# Mutations in an antibody Fv designed against Drosophila gonadal protein gdl

The target was gonadal protein gdl from Drosophila melanogaster: MADIPATSEGSANTSEAVVEYQQPTPEFLQRKIYFLVDQLRTYHSELPENLQTRISYDLLTELANCVLNDGIFVIVKALMELQHETERHLIKIRMQAENEYEIEVAEWRSKIKDPEELRHILGLMKIKHTKKLHESDTKIIEILDQKVNDQQSTLQKAGVPGFYVTENPKEIKIQMFLLDFILRLSRLKYEPGK

The starting Fv, numbered sequentially along its heavy (H:) and light (L:) chains, was: VH: EVQLVESGGGLVQPGGSLRLSCAASGYSISSGLKWSWIRQAPGKGLEWLARIDLDDDKYYSTSLKSRLTISRDNSKNTLYLQLNSLRAEDTAVYYCARGLWSYRFDYWGQGTLVTVSS VL: DIQLTQSPSSLSASVGDRVTITCRASQSVNSSYLAWYQQKPGKAPKLLIYDASNRATGIPSRFSGSGSGTDFTLTISSLQPEDFATYYCQQYSTWPLTFGQGTKVEIK

Co-folded model of the target and the binder:
Amino acid sequence: MADIPATSEGSANTSEAVVEYQQPTPEFLQRKIYFLVDQLRTYHSELPENLQTRISYDLLTELANCVLNDGIFVIVKALMELQHETERHLIKIRMQAENEYEIEVAEWRSKIKDPEELRHILGLMKIKHTKKLHESDTKIIEILDQKVNDQQSTLQKAGVPGFYVTENPKEIKIQMFLLDFILRLSRLKYEPGK
Amino acid sequence: EVQLVESGGGLVQPGGSLRLSCAASGYSISSGLKWSWIRQAPGKGLEWLARIDLDDDKYYSTSLKSRLTISRDNSKNTLYLQLNSLRAEDTAVYYCARGLWSYRFDYWGQGTLVTVSS
Amino acid sequence: DIQLTQSPSSLSASVGDRVTITCRASQSVNSSYLAWYQQKPGKAPKLLIYDASNRATGIPSRFSGSGSGTDFTLTISSLQPEDFATYYCQQYSTWPLTFGQGTKVEIK
């Protein structure tokens, strides 16, 4: 489900029954960024200490500025949904391979009466199946790695601080926490005066 | 996929050791997912034990830290938990579980029973 | 550490009853990062609710979650025969991750 941007400019309608859209004032935006930074510092403080040193307060401030309008939240939510759908699809492919193997095993069990001959045939089938699963898992990993790359590129082009294409697991881990922070912010309702 | 970890037939003497395995199927342990081991003693609740992140950082329950080692083999897409100096209170079903973006656990293995007989 | 205390520890109910289970945290669970799991005997836990109020994929609408801060509630609006199980809350806002002690829902 994609969020509808909360701020878009349009001409006011003079109908008395219509609530007019109002542009945020500079004072509203300043209070909103302080609220967002405060939330991000709270999320940061909840991390293990070794991660706290790797995510600077300056980066948190840049992140708060980045999400001040709602456009980034729409992008991040869409990327997470795509990730989940990709993972579900890959699981189905792997499950189909397992089902096909089980069907073939059942067919041989019904055809071969000699227990030792059956054991030999099933042993060969297991070797073949194991090789097939390895090839499938290798392809699955390549697809998932490409998905991570695409997400990094998309967020980098959108101007989200802290995102760039990398294969370094330590850097990817930081990016995953930054995404988590953005998702947590996207669930907040900012209400001035509270 | 769930595996039963055999260490002499599923029973272990006090003071013994076990290595549990969790082979992931249909998804990669290197794709940014977070993996944990969680156990449940008979008739008791769930207890988090250990976590390994994609960068090999490892985190352990404070009370069990000295007796646990978590590891993984990305080429086998398999997660491991080494349990040492086993005691009767370690008798439990041991689960591996996957956390996606946050640490909520959206997929759990079927569990493997470890019995430590006195 | 955030300790989670569920109430009641067990309850008996009939099919069709409204069931309410509470989870109280020793500290605020920020961003409502609280999940609910269902576990039937001999089975692994199954995720029901995440982020306090969002149903996981495939979970029937009779399950709902609410709450924020330190107080969270799982509600089953009309108990079905398949809902007799043990329910756990879990927080994931603050390290380390912790679970509630569980609430067993039994047939009356």

All structures and effects here were computed rather than measured, and each outcome reflects how a predicted interface was rated.

Mutant 1. L:T94N was disfavored by the calculation relative to the start. In CDR-L3, L:T94 had only grazed E46 of the target (target residues carry no prefix). With asparagine there, the complex could not be modelled reliably, so what the longer amide side chain did was unclear.

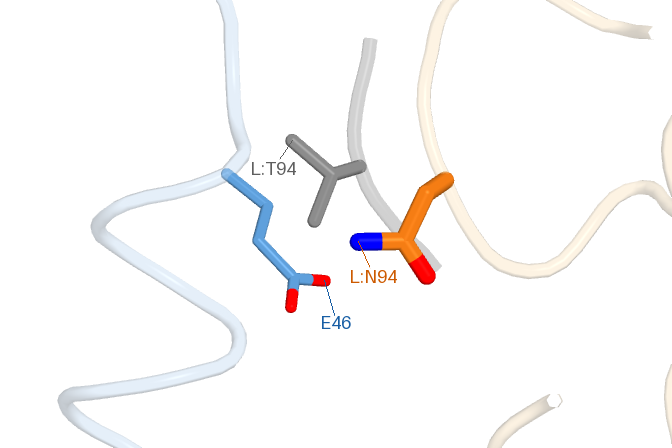
L:T94N beside target E46, with the old side chain in gray, the new one in orange and the target residue in blue. Here and below, any dashes link polar atoms that lie close in one sampled model; the discussion ignores those that don't recur across predictions.

Mutant 2. L:T94G was expected to be a weaker binder than the start. Glycine removed the side chain that had brushed E46, and no dependable pose emerged. Asparagine and glycine both lack threonine's hydroxyl, which hinted that this group mattered despite the faint contact.

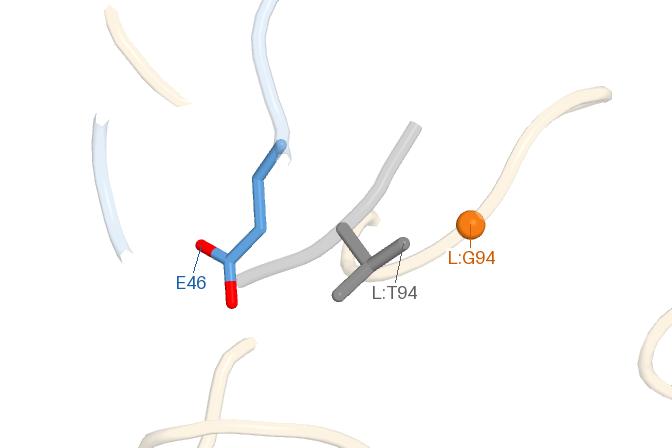
L:T94G, drawn with target E46.

Mutant 3. The calculation disfavored L:T57Q, leaving the start as the running best. L:T57, in CDR-L2, had made only glancing contact with R88, and the glutamine mutant could not be placed with confidence. So marginal a contact did not explain the loss.

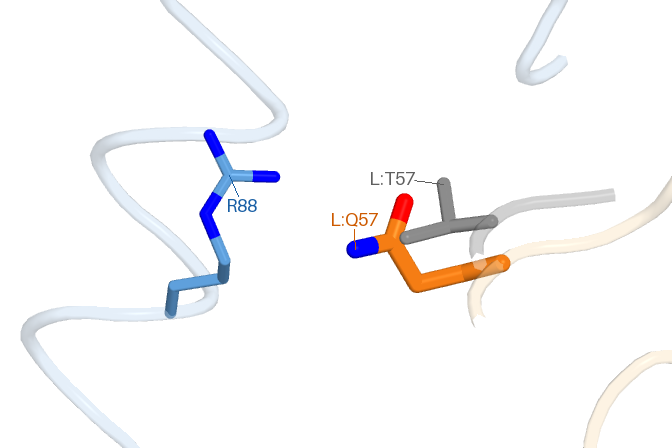
L:T57Q, drawn with target R88.

Mutant 4. L:T94S was slightly favored and became the running best. Where threonine had hardly reached E46, serine rested against it. Serine keeps the hydroxyl but sheds the methyl branch, which may have allowed a closer fit. A preference for a small hydroxyl side chain would account for all the residues tried here, although no hydrogen bond was seen.

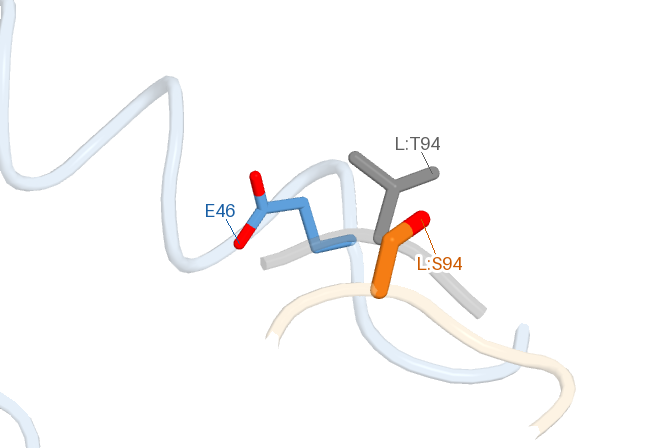
L:T94S next to target E46.

Mutant 5. H:D55F/L:N30K was expected to be a far weaker binder than the running best. H:D55, in CDR-H2, had formed salt bridges with R54 and K173 while lying against P169, K170 and K173. L:N30, in CDR-L1, had hydrogen-bonded to E46. The mutant gave no trustworthy pose. Replacing a carboxylate with a nonpolar ring in a basic patch was a plausible cause, but the long lysine could also have contributed.

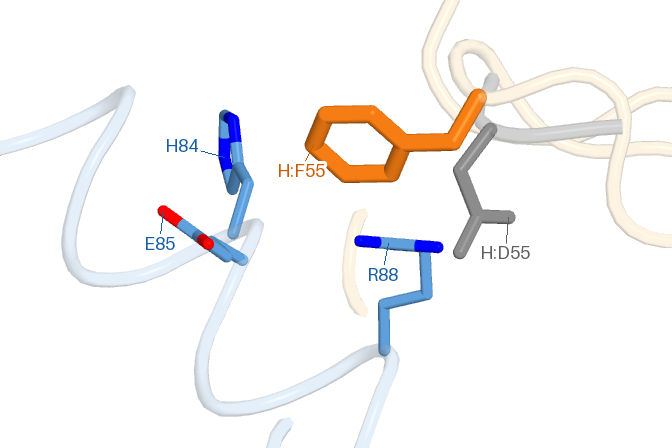
H:D55F with target H84, E85 and R88, the old binder laid onto the new pose.

Mutant 6. The calculation strongly disfavored H:Y59E/L:N30A. H:Y59, in CDR-H2, had lain against P48 and N50 and hydrogen-bonded to N50 and K173, while L:N30 had bonded to E46. Neither replacement could be located reliably on the target. Glutamate lacks tyrosine's broad ring, and alanine's side chain cannot hydrogen-bond, so either mutation might have been costly.

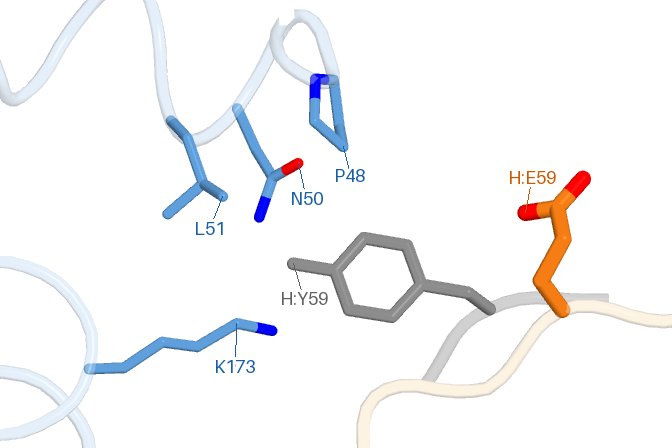
H:Y59E among target P48, N50, L51 and K173.

Mutant 7. H:L54W/L:N30S was expected to be a far stronger binder, and both mutations joined L:T94S in the running best. In CDR-H2, leucine had contacted P169, I172 and K173, whereas tryptophan lay against K173 and M176. A broad indole plausibly suited the methionine and the aliphatic stem of the lysine. L:S30 kept a hydrogen bond to E46 and added one to R184. The pose also shifted, with H:D57 gaining a salt bridge to K170 and H:D55 losing its bridge to R54. This mutant alone could not divide the credit between the mutations.

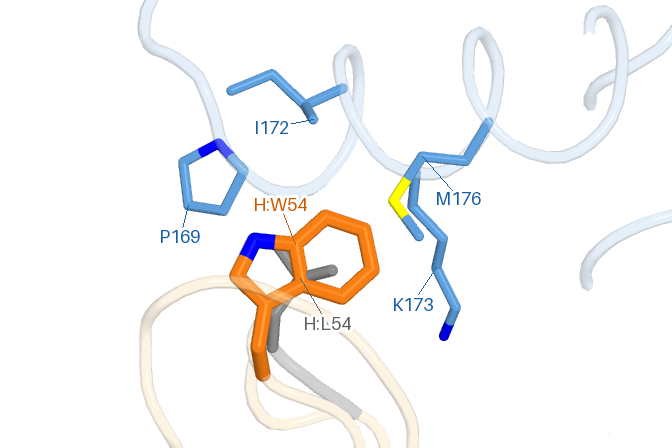
H:L54W with target P169, I172, K173 and M176, the old binder superimposed on the new pose.

Mutant 8. H:Y27S/H:W101Y left the prediction essentially unchanged and was not kept. In CDR-H1, H:Y27 had made no consistent contact, and serine only skimmed D137. In CDR-H3, tyrosine preserved the contact of H:W101 with M176 and also reached the target's N-terminal M1, A2, D3 and I4. Elsewhere, H:E1 gained a salt bridge to R94 and H:S30 met I141, while H:D53 stopped packing against K173. The new contacts therefore brought no net predicted benefit.

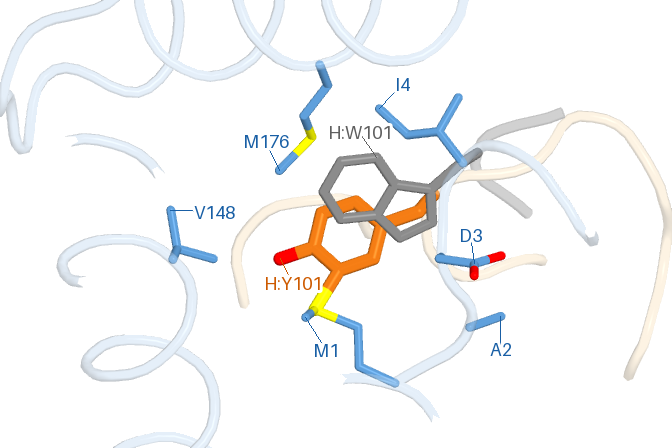
H:W101Y with target M1 to I4, V148 and M176, the old binder laid onto the new pose.

Mutant 9. H:L33N/L:S93K was heavily disfavored. H:L33, in CDR-H1, had lacked a steady target contact, and L:S93, in CDR-L3, had only brushed E46 and R184. The mutant's placement was uncertain, and these sparse contacts explained little. Lysine might have been repelled by R184, or asparagine might have unsettled the heavy-chain loop.

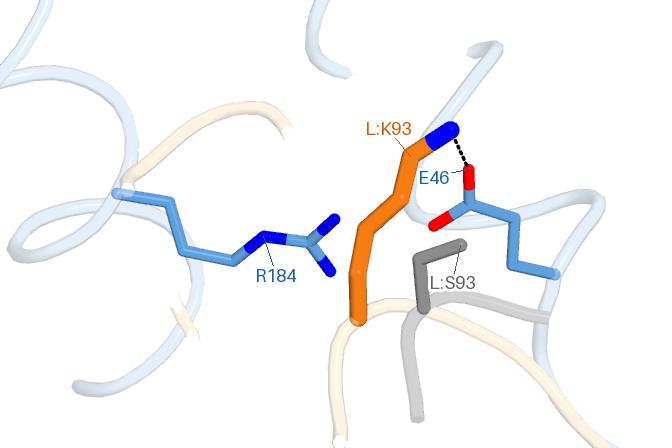
L:S93K, drawn with target E46 and R184.

Mutant 10. H:D57N was expected to be a much weaker binder. This CDR-H2 aspartate had formed salt bridges with R54, K170 and K173, and without it the prediction settled on no reliable pose. Asparagine is nearly the same size and shape but neutral, so this single mutation strongly suggested that the position needed its negative charge.

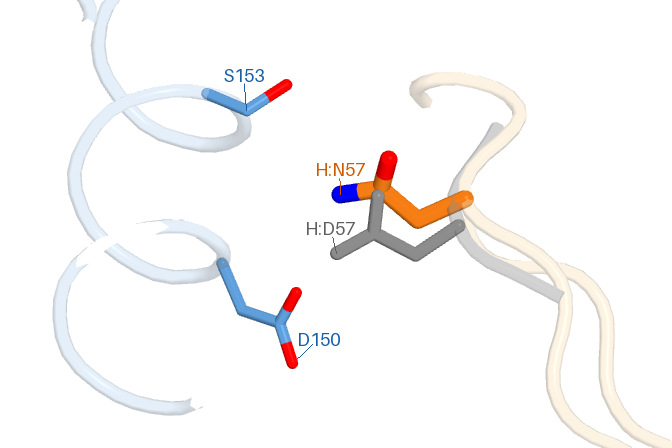
H:D57N with target D150 and S153, the old binder overlaid on the new pose.

Mutant 11. The calculation favored H:L33Y/H:K34Y, and both CDR-H1 mutations were carried into the running best. H:Y33 just reached E87, where leucine had made no steady contact. H:K34 had grazed M176, whereas H:Y34 grazed K173 and F177. Meanwhile H:Y59 lost its hydrogen bond to K173. Such light contacts did not account for the gain. Removing a positive charge near K173 may have helped, or the rings may have supported the loop, but neither mutation was tested alone.

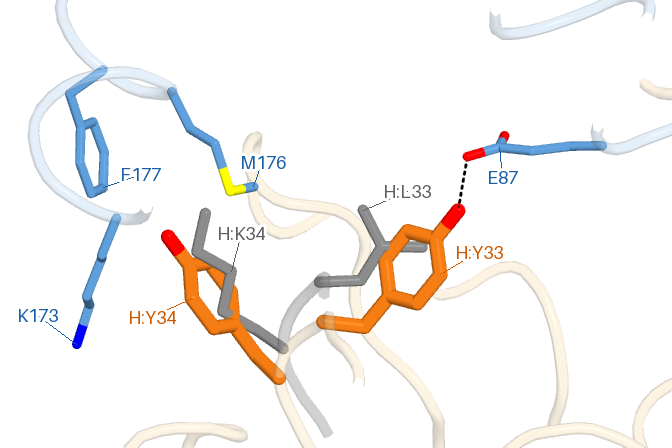
H:L33Y/H:K34Y with target E87, K173, M176 and F177.

Mutant 12. The reversion L:S30N was neither favored nor disfavored, so serine stayed. Asparagine lay against E46 and hydrogen-bonded to it, but lacked serine's bond to R184. Elsewhere, H:D55 lost its salt bridge to K170, H:W101 reached M1, and H:E1 approached the like-charged E98. Since restoring asparagine made little difference, H:L54W had probably supplied most of the gain in mutant 7, although the background had since changed.

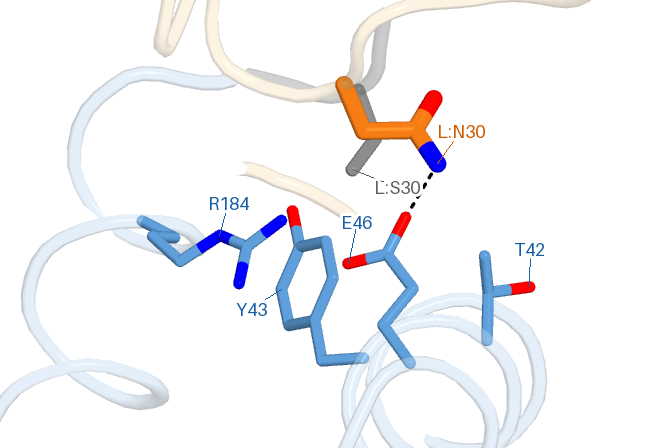
L:S30N among target T42, Y43, E46 and R184.

Mutant 13. With L:S31K/L:Y33K, the Fv was expected to be a far weaker binder. Both CDR-L1 residues had rested against R184. L:S31 had also hydrogen-bonded to it, while L:Y33 had bonded to D180 and R187. No convincing pose was found for the mutant. The lysines probably sacrificed this network and brought positive charge toward the arginines, though their separate costs remained unknown.

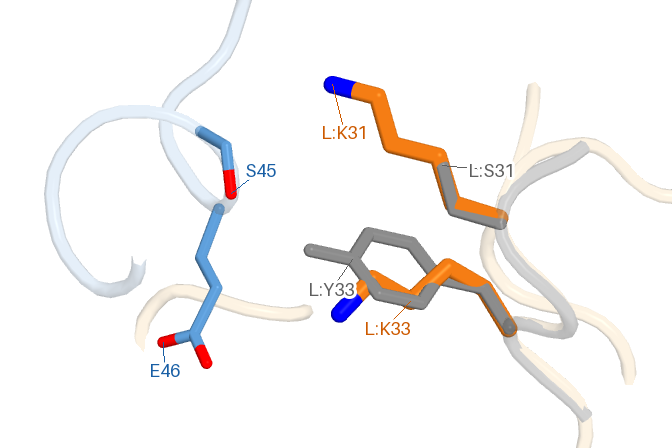
L:S31K/L:Y33K with target S45 and E46, the old binder laid onto the new pose.

Mutant 14. L:S30R was disfavored by the calculation and was not kept. Arginine traded serine's hydrogen bonds to E46 and R184 for a salt bridge to E46 and contact with T42. Elsewhere, H:S31 met I141 and H:Y59 regained its bond to K173, but H:D55 lost its bridge to K170. Because asparagine had given up the same R184 and K170 interactions without penalty, arginine's bulk or its charge near R184 seemed the likelier cause.

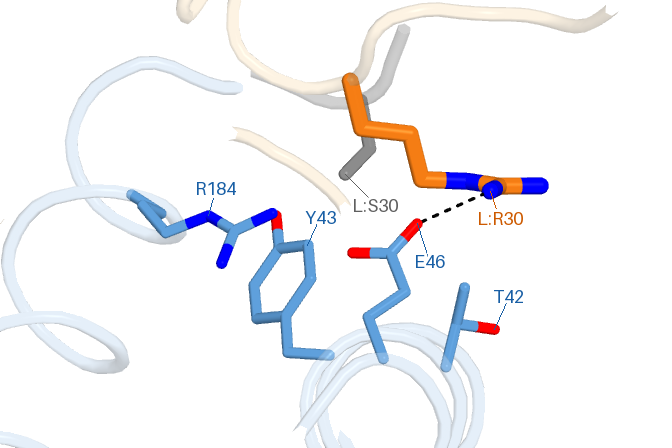
L:S30R among target T42, Y43, E46 and R184.

The overall best was mutant 11, which carried H:L33Y/H:K34Y/H:L54W/L:N30S/L:T94S and was expected to be a far stronger binder than the start: VH: EVQLVESGGGLVQPGGSLRLSCAASGYSISSGYYWSWIRQAPGKGLEWLARIDWDDDKYYSTSLKSRLTISRDNSKNTLYLQLNSLRAEDTAVYYCARGLWSYRFDYWGQGTLVTVSS VL: DIQLTQSPSSLSASVGDRVTITCRASQSVSSSYLAWYQQKPGKAPKLLIYDASNRATGIPSRFSGSGSGTDFTLTISSLQPEDFATYYCQQYSSWPLTFGQGTKVEIK

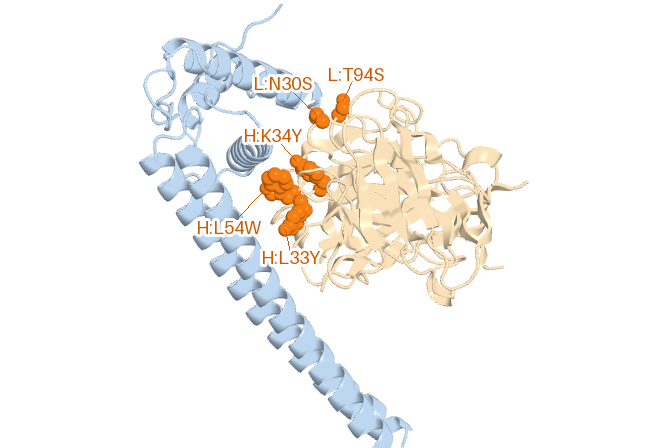
The whole final complex, with the target in pale blue, the binder in pale orange and side chains that differ from the start as orange spheres.

In this confidently modelled interface, the predictions favored an acidic CDR-H2 facing the helix that bears K170 and K173. H:D53, H:D55 and H:D57 supplied the salt bridges, with the clearest evidence for charge at H:D57. Aromatic side chains suited the neighboring surface: H:W54 against K173 and M176, H:Y59 against P48 and N50, and H:W101, where tyrosine also appeared tolerable, against M176. H:Y33 and H:Y34 were favored as a pair.

On the light chain, the predictions favored neutral hydrogen-bonding residues facing E46, D180, R184 and R187: serine or asparagine at L:30, together with L:S31 and L:Y33. Serine was slightly preferred at L:94, beside L:W95, which met P48 and the backbone of E46. They argued against neutralizing H:D57, removing the hydroxyl at L:94, or placing lysine or arginine near R184. Every mutant that added such a basic residue was disfavored, even when it gained a salt bridge to E46.